Side-chain swaps in an antibody against a bacterial ferredoxin family protein

The starting design was an antibody Fv modelled with loops from both chains resting across helices and loops of its target, a bacterial ferredoxin family protein. The structures and binding effects described here all came from model predictions, and experiments might show something different.

Target sequence: MITRVDPQRCTGCGTCQEVCPLDVLRLDGKEKKAVIRYPEDCQTCFVCELECPAGAITVGPFRKERPRIMD

Starting design: VH: EVQLVQSGAEVKKPGSSVKVSCKASGYSSSLLLVHWVRQAPGQSLEWIGYILTIIGRTDYNQKFKNRATLTVDNPTNTAYMELSSLRSEDTAFYYCVNKKRGPSYWGQGTLVTVSS VL: DIQLTQSPSTLSASVGDRVTITCRASESLNESRQYRLTWFQQKPGKAPKLLMYAVSRLGSGVPSRFSGSGSGTEFTLTISSLQPDDFATYYCQQSLRSISSFGQGTKVEVK

This is the structural model for those sequences.
């Protein structure tokens, strides 16, 4: 599951938003930095981490968060 | 840089199936999100579906959901699109697309002709 | 499903002209869907080439004379000064999850 976008490394390029087919990541309109908007939809495919040119994204294999809703 | 090489043109009869391959070459780590798109001659582009290669998740355009199957063989870095129950309107160029922001890599296209 | 309609279907223009192509969505795109609004350029016998993504961002190696804008239901691609290399067909695309669509295309041809 996606765990972090490092705002200091993120350049706001939008790559993660473009490559995620599940709409998990979006650019913040004010700061133009990637934010994790819908983490509950993440399928742990690692595409956003692997494609991020700034190395700003971390995807972990396990959920450590309280479930947002019962699925 | 990744090059996508697709299998060659196919001529098929109605009711049969076709399986188009798409192999990434150049270096070892490139097929992560593969889309498939087709274009009938003189027509617009039509999205078929995608595959997330690491986890095998697929999603399809509803039009193709019962006829299209997307797979990947990760050891050979090769994606496949199979379309069954072919009809004449399935005659098109079929493209694989390795989705990356900025450098979207398209295969050269595979012409599938369906005729009796 | 979201239908994209481009206008005009064909556009005759001369080198140096300012060209504007419109892509209209059948329903308002929410933030995630409009950020997936992409433009492709296609020349005969070739695969489409990425031109614009995220509504307004240039693809790699795309000249700055191309620009994109829009939100909601209406999006535009603009070529500020048409060059000989720009005579081609242009497609808009939106995609989110399993449902994707392309516009029908706009052919830009020499006047």
């Amino acid at each position: 599951m996606i765990t972090r976008v490092d705002p200091q490394r993120c350049t706001g390029c939008g790559t993660c938003q473009e490559v995620c087919p599940l709409d998990v990541l979006r650019l913040d309109g004010k700061e133009k930095k990637a934010v994790i908007r819908y983490p509950e939809d993440c399928q742990t495919c690692f595409v956003c981490e692997l494609e991020c040119p700034a190395g700003a994204i971390t995807v972990g294999p396990f959920r450590k968060e309280r479930p947002r809703i019962m699925d | 840089e990744v090059q996508l090489v697709q299998s060659g043109a196919e001529v098929k009869k109605p009711g049969s199936s076709v399986k188009v391959s798409c192999k990434a070459s150049g270096y070892s780590s490139s097929l992560l999100l593969v889309h498939w798109v087709r274009q009938a001659p003189g027509q617009s582009l039509e999205w078929i579906g995608y595959i997330l290669t690491i986890i095998g998740r697929t999603d399809y355009n509803q039009k193709f959901k019962n006829r299209a199957t997307l797979t990947v063989d990760n050891p050979t870095n090769t994606a496949y699109m199979e379309l069954s129950s072919l009809r004449s309107e399935d005659t098109a160029f079929y493209y694989c697309v390795n989705k990356k922001r900025g450098p979207s890599y398209w295969g050269q296209g595979t012409l599938v002709t369906v005729s009796s | 499903d979201i239908q994209l309609t481009q206008s005009p279907s064909t556009l005759s223009a001369s080198v140096g002209d300012r060209v504007t192509i419109t892509c209209r969505a059948s329903e308002s795109l929410n933030e995630s869907r409009q950020y997936r609004l992409t433009w492709f350029q296609q020349k005969p016998g070739k695969a489409p080439k990425l031109l614009m993504y995220a509504v307004s961002r240039l693809g790699s190696g795309v000249p700055s004379r191309f620009s994109g804008s829009g939100s909601g239901t209406e999006f535009t691609l603009t070529i500020s000064s048409l060059q000989p290399d720009d005579f081609a067909t242009y497609y808009c695309q939106q995609s989110l999850r399993s449902i994707s669509s392309f516009g029908q295309g706009t052919k830009v041809e020499v006047k």

Residues are numbered sequentially along each chain. Heavy-chain L32, L33, Y50, L52 and I55 covered a largely nonpolar target surface that included V19, P21, C45 and V47. Heavy-chain K99 and K100 and light-chain R97 formed salt bridges with target E18, E51 and D41, respectively. Each mutant was compared with the parent, meaning the best design up to that point.

The first mutant, heavy-chain L32P with K100R, was predicted to be damaging. The leucine had lain against target V47, L50 and E51, and the lysine had paired with E51. Proline may have distorted the loop, but no reliable binding pose emerged to support that inference.

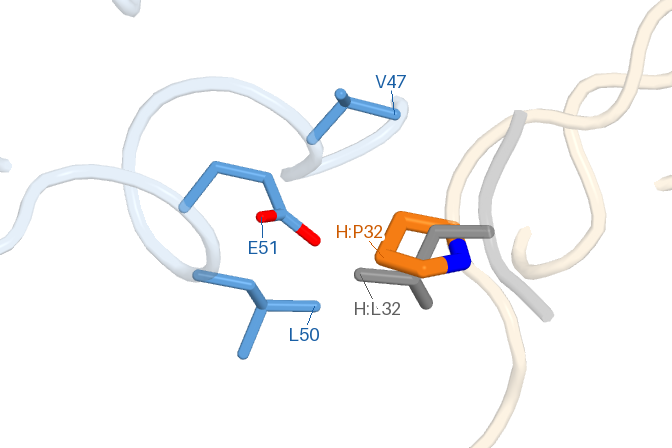
Heavy-chain L32P near target V47, L50 and E51, with the old side chain gray, the new one orange and target residues blue. Here and below, any dashes link polar atoms that lie close in one sampled model; the discussion ignores those that don't recur across predictions.

Light-chain S32Q and R97F together were also predicted to be damaging. The serine had only grazed target D23 and R26, whereas the arginine had touched target L22 and paired with D41. Phenylalanine cannot form that salt bridge, a plausible cost, although the mutant could not be placed with confidence.

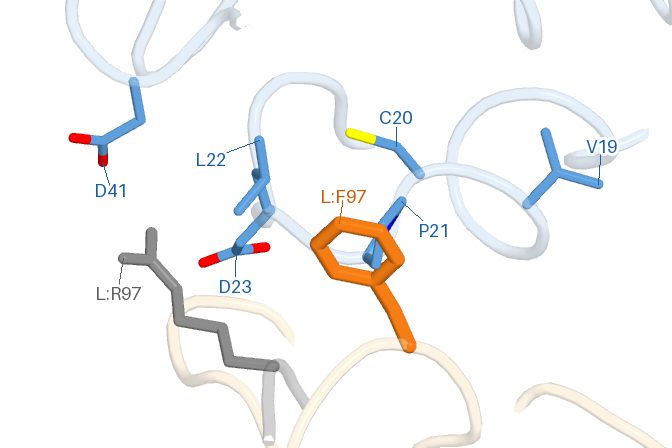
Light-chain R97F, laid onto the parent's pose, near target L22, D23 and D41.

Combining heavy-chain L32Y with light-chain R36L was predicted to be damaging. The arginine had hydrogen-bonded to the target backbone at Q17 and C20, which a leucine side chain cannot do. Without a dependable pose, the fit of tyrosine against target V47, L50 and E51 remained unknown.

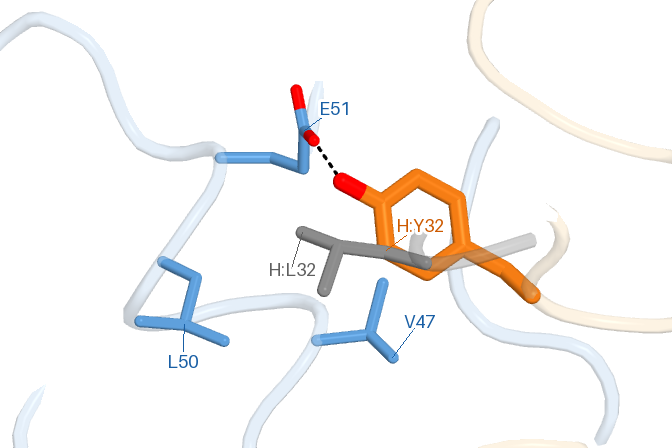
Heavy-chain L32Y beside target V47, L50 and E51.

For heavy-chain L52F with light-chain L96Y, the predicted effect was damaging. Heavy-chain L52 had nestled against target P21 and C45, while light-chain L96 had made no lasting contact. Either ring might have been too bulky, but the model settled on no clear arrangement.

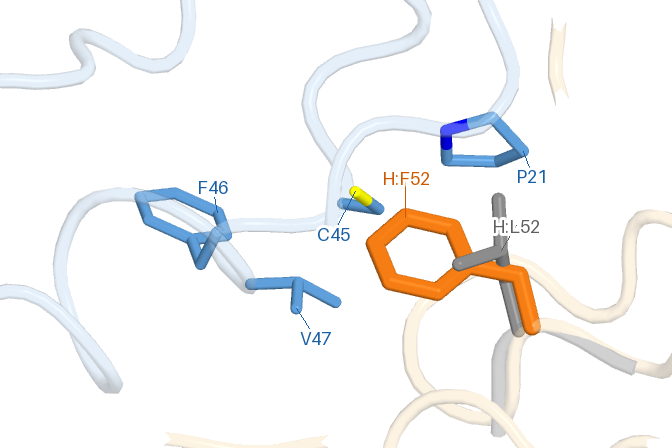
Heavy-chain L52F, overlaid on the parent's pose, with target P21, C45, F46 and V47.

The mutant carrying heavy-chain L52Y and light-chain R97T was likewise predicted to be damaging, and its pose was uncertain. It again replaced the leucine facing target P21 and C45 with an aromatic residue, and again removed the partner of target D41. Either change could have been responsible.

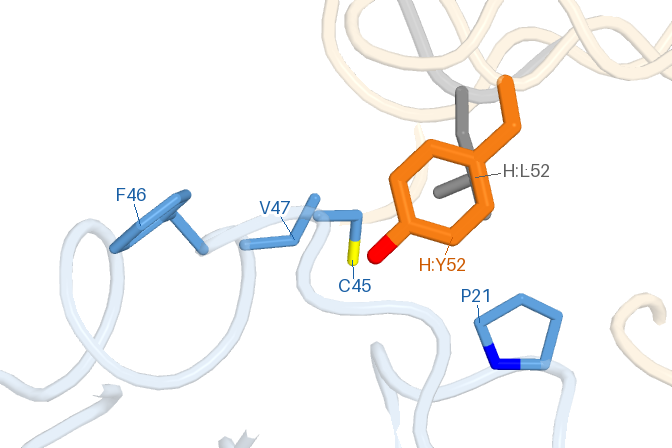
Heavy-chain L52Y, overlaid on the parent's pose, with target P21, C45, F46 and V47.

Pairing heavy-chain L32Y with K100R was predicted to be advantageous, and this mutant became the parent. Tyrosine kept the contacts with target V47, L50 and E51, and arginine kept the E51 salt bridge. Heavy-chain R101 gained a hydrogen bond to the backbone of target E51, while heavy-chain K99 stopped packing against target E18. Both swaps had appeared in earlier mutants, which suggested that their partners there, heavy-chain L32P and light-chain R36L, had been the liabilities.

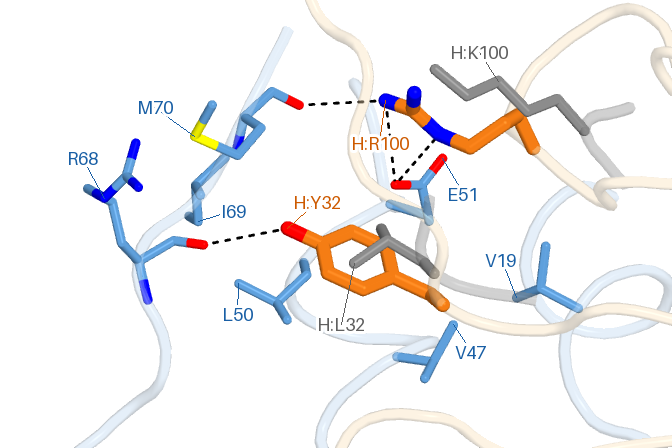
Heavy-chain L32Y and K100R among target residues including V47, L50, E51 and I69.

Heavy-chain Y32V with light-chain S56D was predicted to be advantageous, and both were carried forward. Valine rested against target I69 in place of the tyrosine's broader contacts. Aspartate formed a salt bridge with target K32, where serine had had no steady partner. This new charge pair may have outweighed the contacts lost between heavy-chain R57 and target Q43 and between heavy-chain R101 and target T15, though neither swap was tested alone.

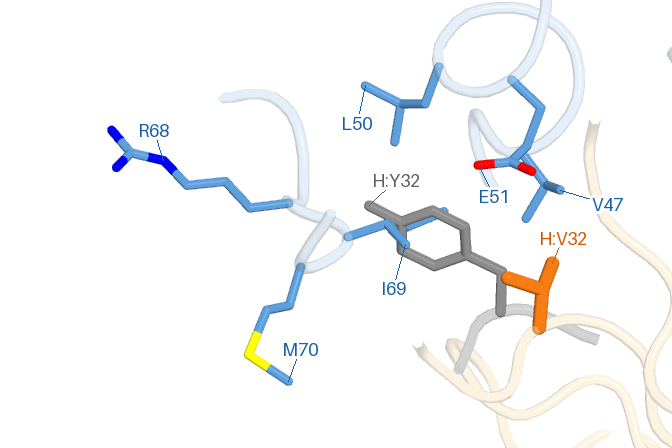
Heavy-chain Y32V near target V47, L50, E51 and I69.

Together, heavy-chain Y50F and L52M were predicted to be advantageous and entered the parent. Phenylalanine stayed against target P21, and methionine touched P21 and L22 where leucine had touched P21 and C45. Light-chain S98 lost its hydrogen bonding to the backbone of target P21. A flexible side chain beside a ring with no hydroxyl may have suited this nonpolar patch, but the contacts alone did not clearly explain the gain.

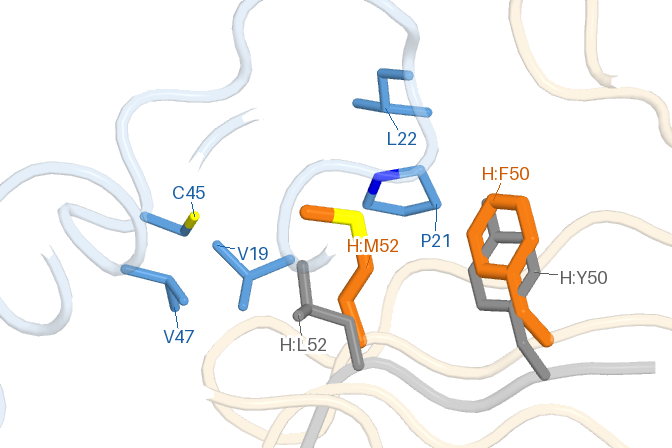
Heavy-chain Y50F and L52M around target P21, L22 and C45.

Heavy-chain R57N with K99R was predicted to be strongly damaging. Locally, little seemed amiss: asparagine hydrogen-bonded to target Q43, which the old arginine had only brushed, and the new arginine preserved the salt bridge to target E18. The cost may have arisen elsewhere, since heavy-chain L33 came away from target V19 and heavy-chain R100 lost its hydrogen bond to the backbone of target M70.

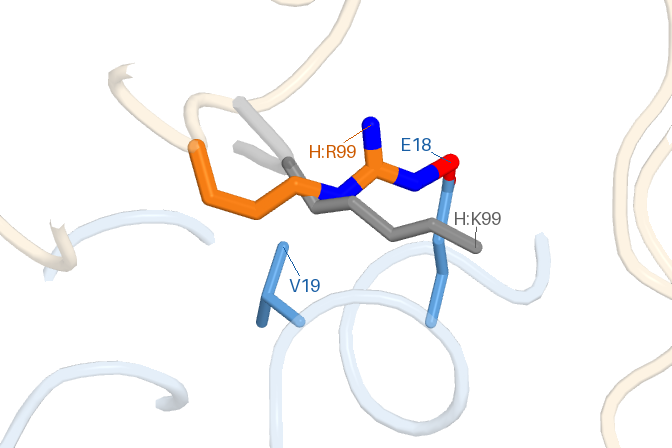
Heavy-chain K99R beside target E18 and V19.

The swaps heavy-chain S29Y and light-chain R33Q were predicted to be tolerated, with no clear change, so the parent was retained. Tyrosine gave up the serine's hydrogen bond to the backbone of target D71, and glutamine lost the arginine's contacts with target G29 and K30. New packing between heavy-chain I54 and target I69 may have compensated.

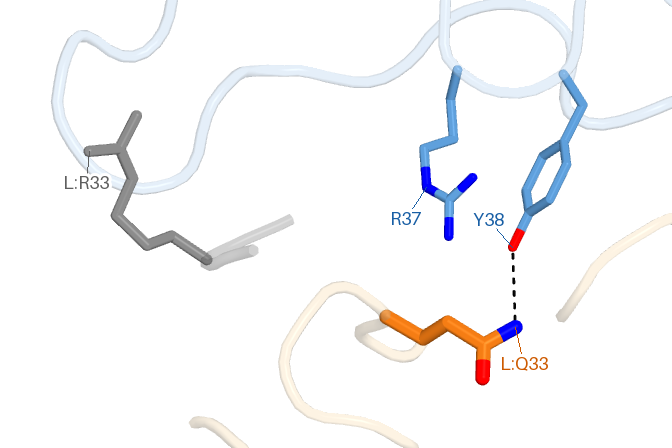
Light-chain R33Q near target R37 and Y38, with the parent laid onto the mutant's pose.

With light-chain L29I and Q34D, predicted binding was essentially unchanged, and these tolerated swaps were not kept. The leucine had scarcely reached target R26, while the glutamine had contacted R26 and V35. Neither replacement held a steady contact, and heavy-chain R101 gained a hydrogen bond to the backbone of target L50. The lost light-chain contacts therefore appeared replaceable.

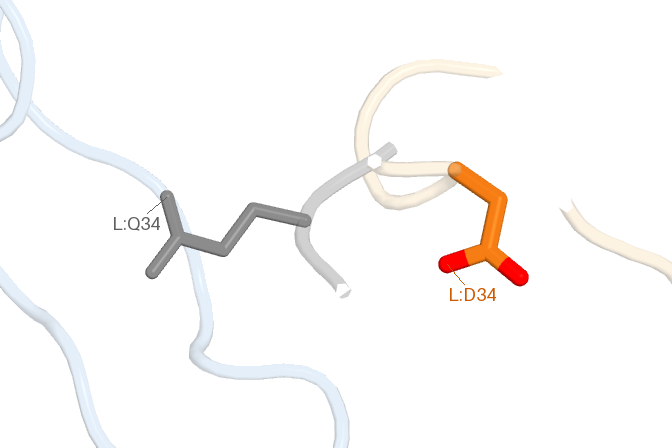
Light-chain Q34D, with the parent laid onto the mutant's pose.

Introducing heavy-chain S29V and R100V was predicted to be severely damaging and left no credible pose. The arginine had formed salt bridges with target E51 and D71 and hydrogen-bonded to the M70 backbone, none of which a valine side chain can do. Because the serine's bond to target D71 had been lost before without clear harm, removing the arginine was the likelier cause.

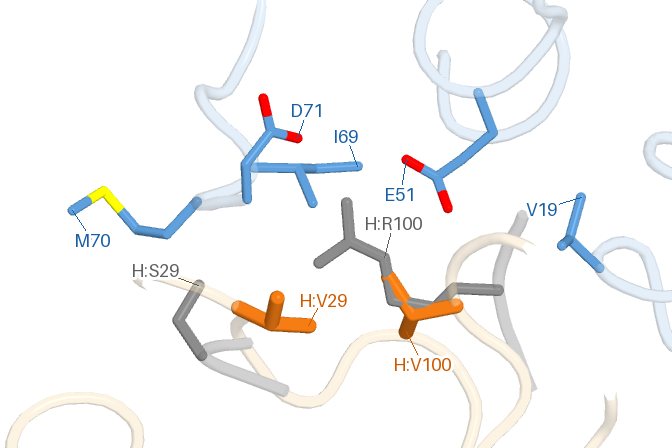
Heavy-chain S29V and R100V, laid onto the parent's pose, near target E51, M70 and D71.

For heavy-chain F50Y with light-chain S98L, the predicted effect was highly damaging. The antibody adopted a different pose, in which tyrosine lacked the phenylalanine's contact with target P21. Leucine lay against target V19 and E51, whereas serine had skimmed P21 and L22. Earlier parents had accommodated this tyrosine, so suspicion fell more on the larger light-chain side chain.

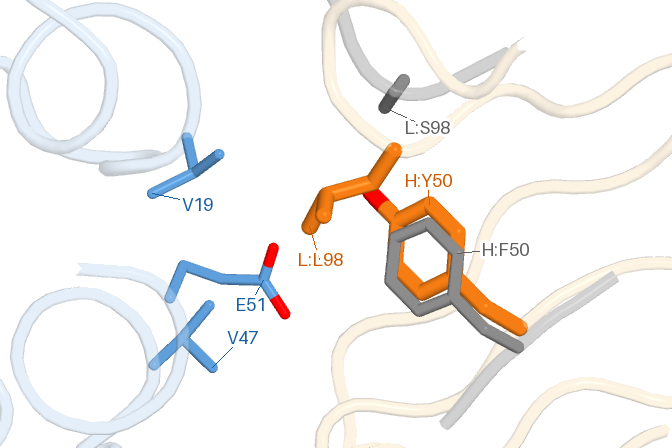
Light-chain S98L and heavy-chain F50Y near target V19, V47 and E51, with the parent superimposed on the new pose.

A mutant with heavy-chain S29H and light-chain Y53R was predicted to be strongly damaging and could not be positioned reliably. The serine had bonded to the backbone of target D71, and the tyrosine, a framework residue, to that of target C13. Since heavy-chain position 29 had already accepted a large ring, losing the tyrosine seemed the more probable explanation.

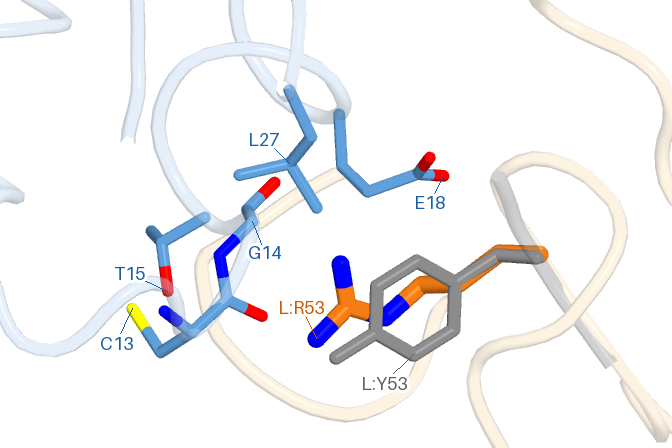
Light-chain Y53R, laid onto the parent's pose, near target C13, E18 and L27.

Heavy-chain K99A combined with light-chain A54L was predicted to be severely damaging. The lysine's salt bridge to target E18 disappeared, and the binding pose changed. Leucine met target Q17 and E18, whereas the light-chain alanine had sat against target L27. Lost charge, added bulk or both could have displaced the antibody.

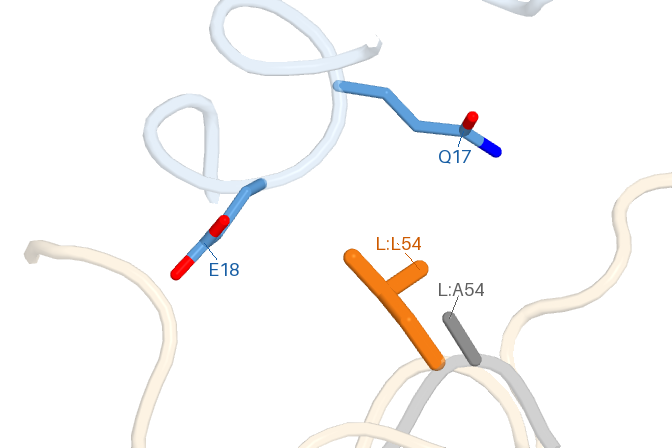
Light-chain A54L near target Q17 and E18, with the parent superimposed on the new pose.

The best design overall carried heavy-chain L32V, Y50F, L52M and K100R and light-chain S56D. It was predicted to be far better than the start, although confidence in its modelled interface was only moderate.

Final design: VH: EVQLVQSGAEVKKPGSSVKVSCKASGYSSSLVLVHWVRQAPGQSLEWIGFIMTIIGRTDYNQKFKNRATLTVDNPTNTAYMELSSLRSEDTAFYYCVNKRRGPSYWGQGTLVTVSS VL: DIQLTQSPSTLSASVGDRVTITCRASESLNESRQYRLTWFQQKPGKAPKLLMYAVDRLGSGVPSRFSGSGSGTEFTLTISSLQPDDFATYYCQQSLRSISSFGQGTKVEVK

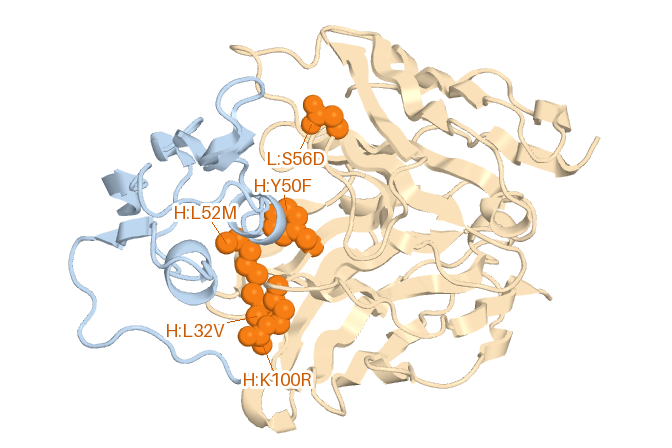
The final complex, with the target pale blue, the antibody pale orange and side chains that differ from the start as orange spheres.

Against this target, the predictions favored nonpolar packing supported by complementary charges, though paired swaps left individual contributions uncertain. The packing came from heavy-chain F50 and M52 over target P21 and L22, heavy-chain L33 on target V19, and heavy-chain V32 against target V47 and I69. The preferred charges were heavy-chain K99 opposite target E18, heavy-chain R100 opposite target E51 and D71, light-chain R36 and R97 opposite target D23, E40 and D41, and light-chain D56 opposite target K32. The predictions also favored keeping light-chain Y53 and small residues at light-chain positions 54 and 98. They disfavored mutants that removed those basic side chains, combined heavy-chain R57N with K99R, or placed proline at heavy-chain position 32 or an aromatic ring at heavy-chain position 52.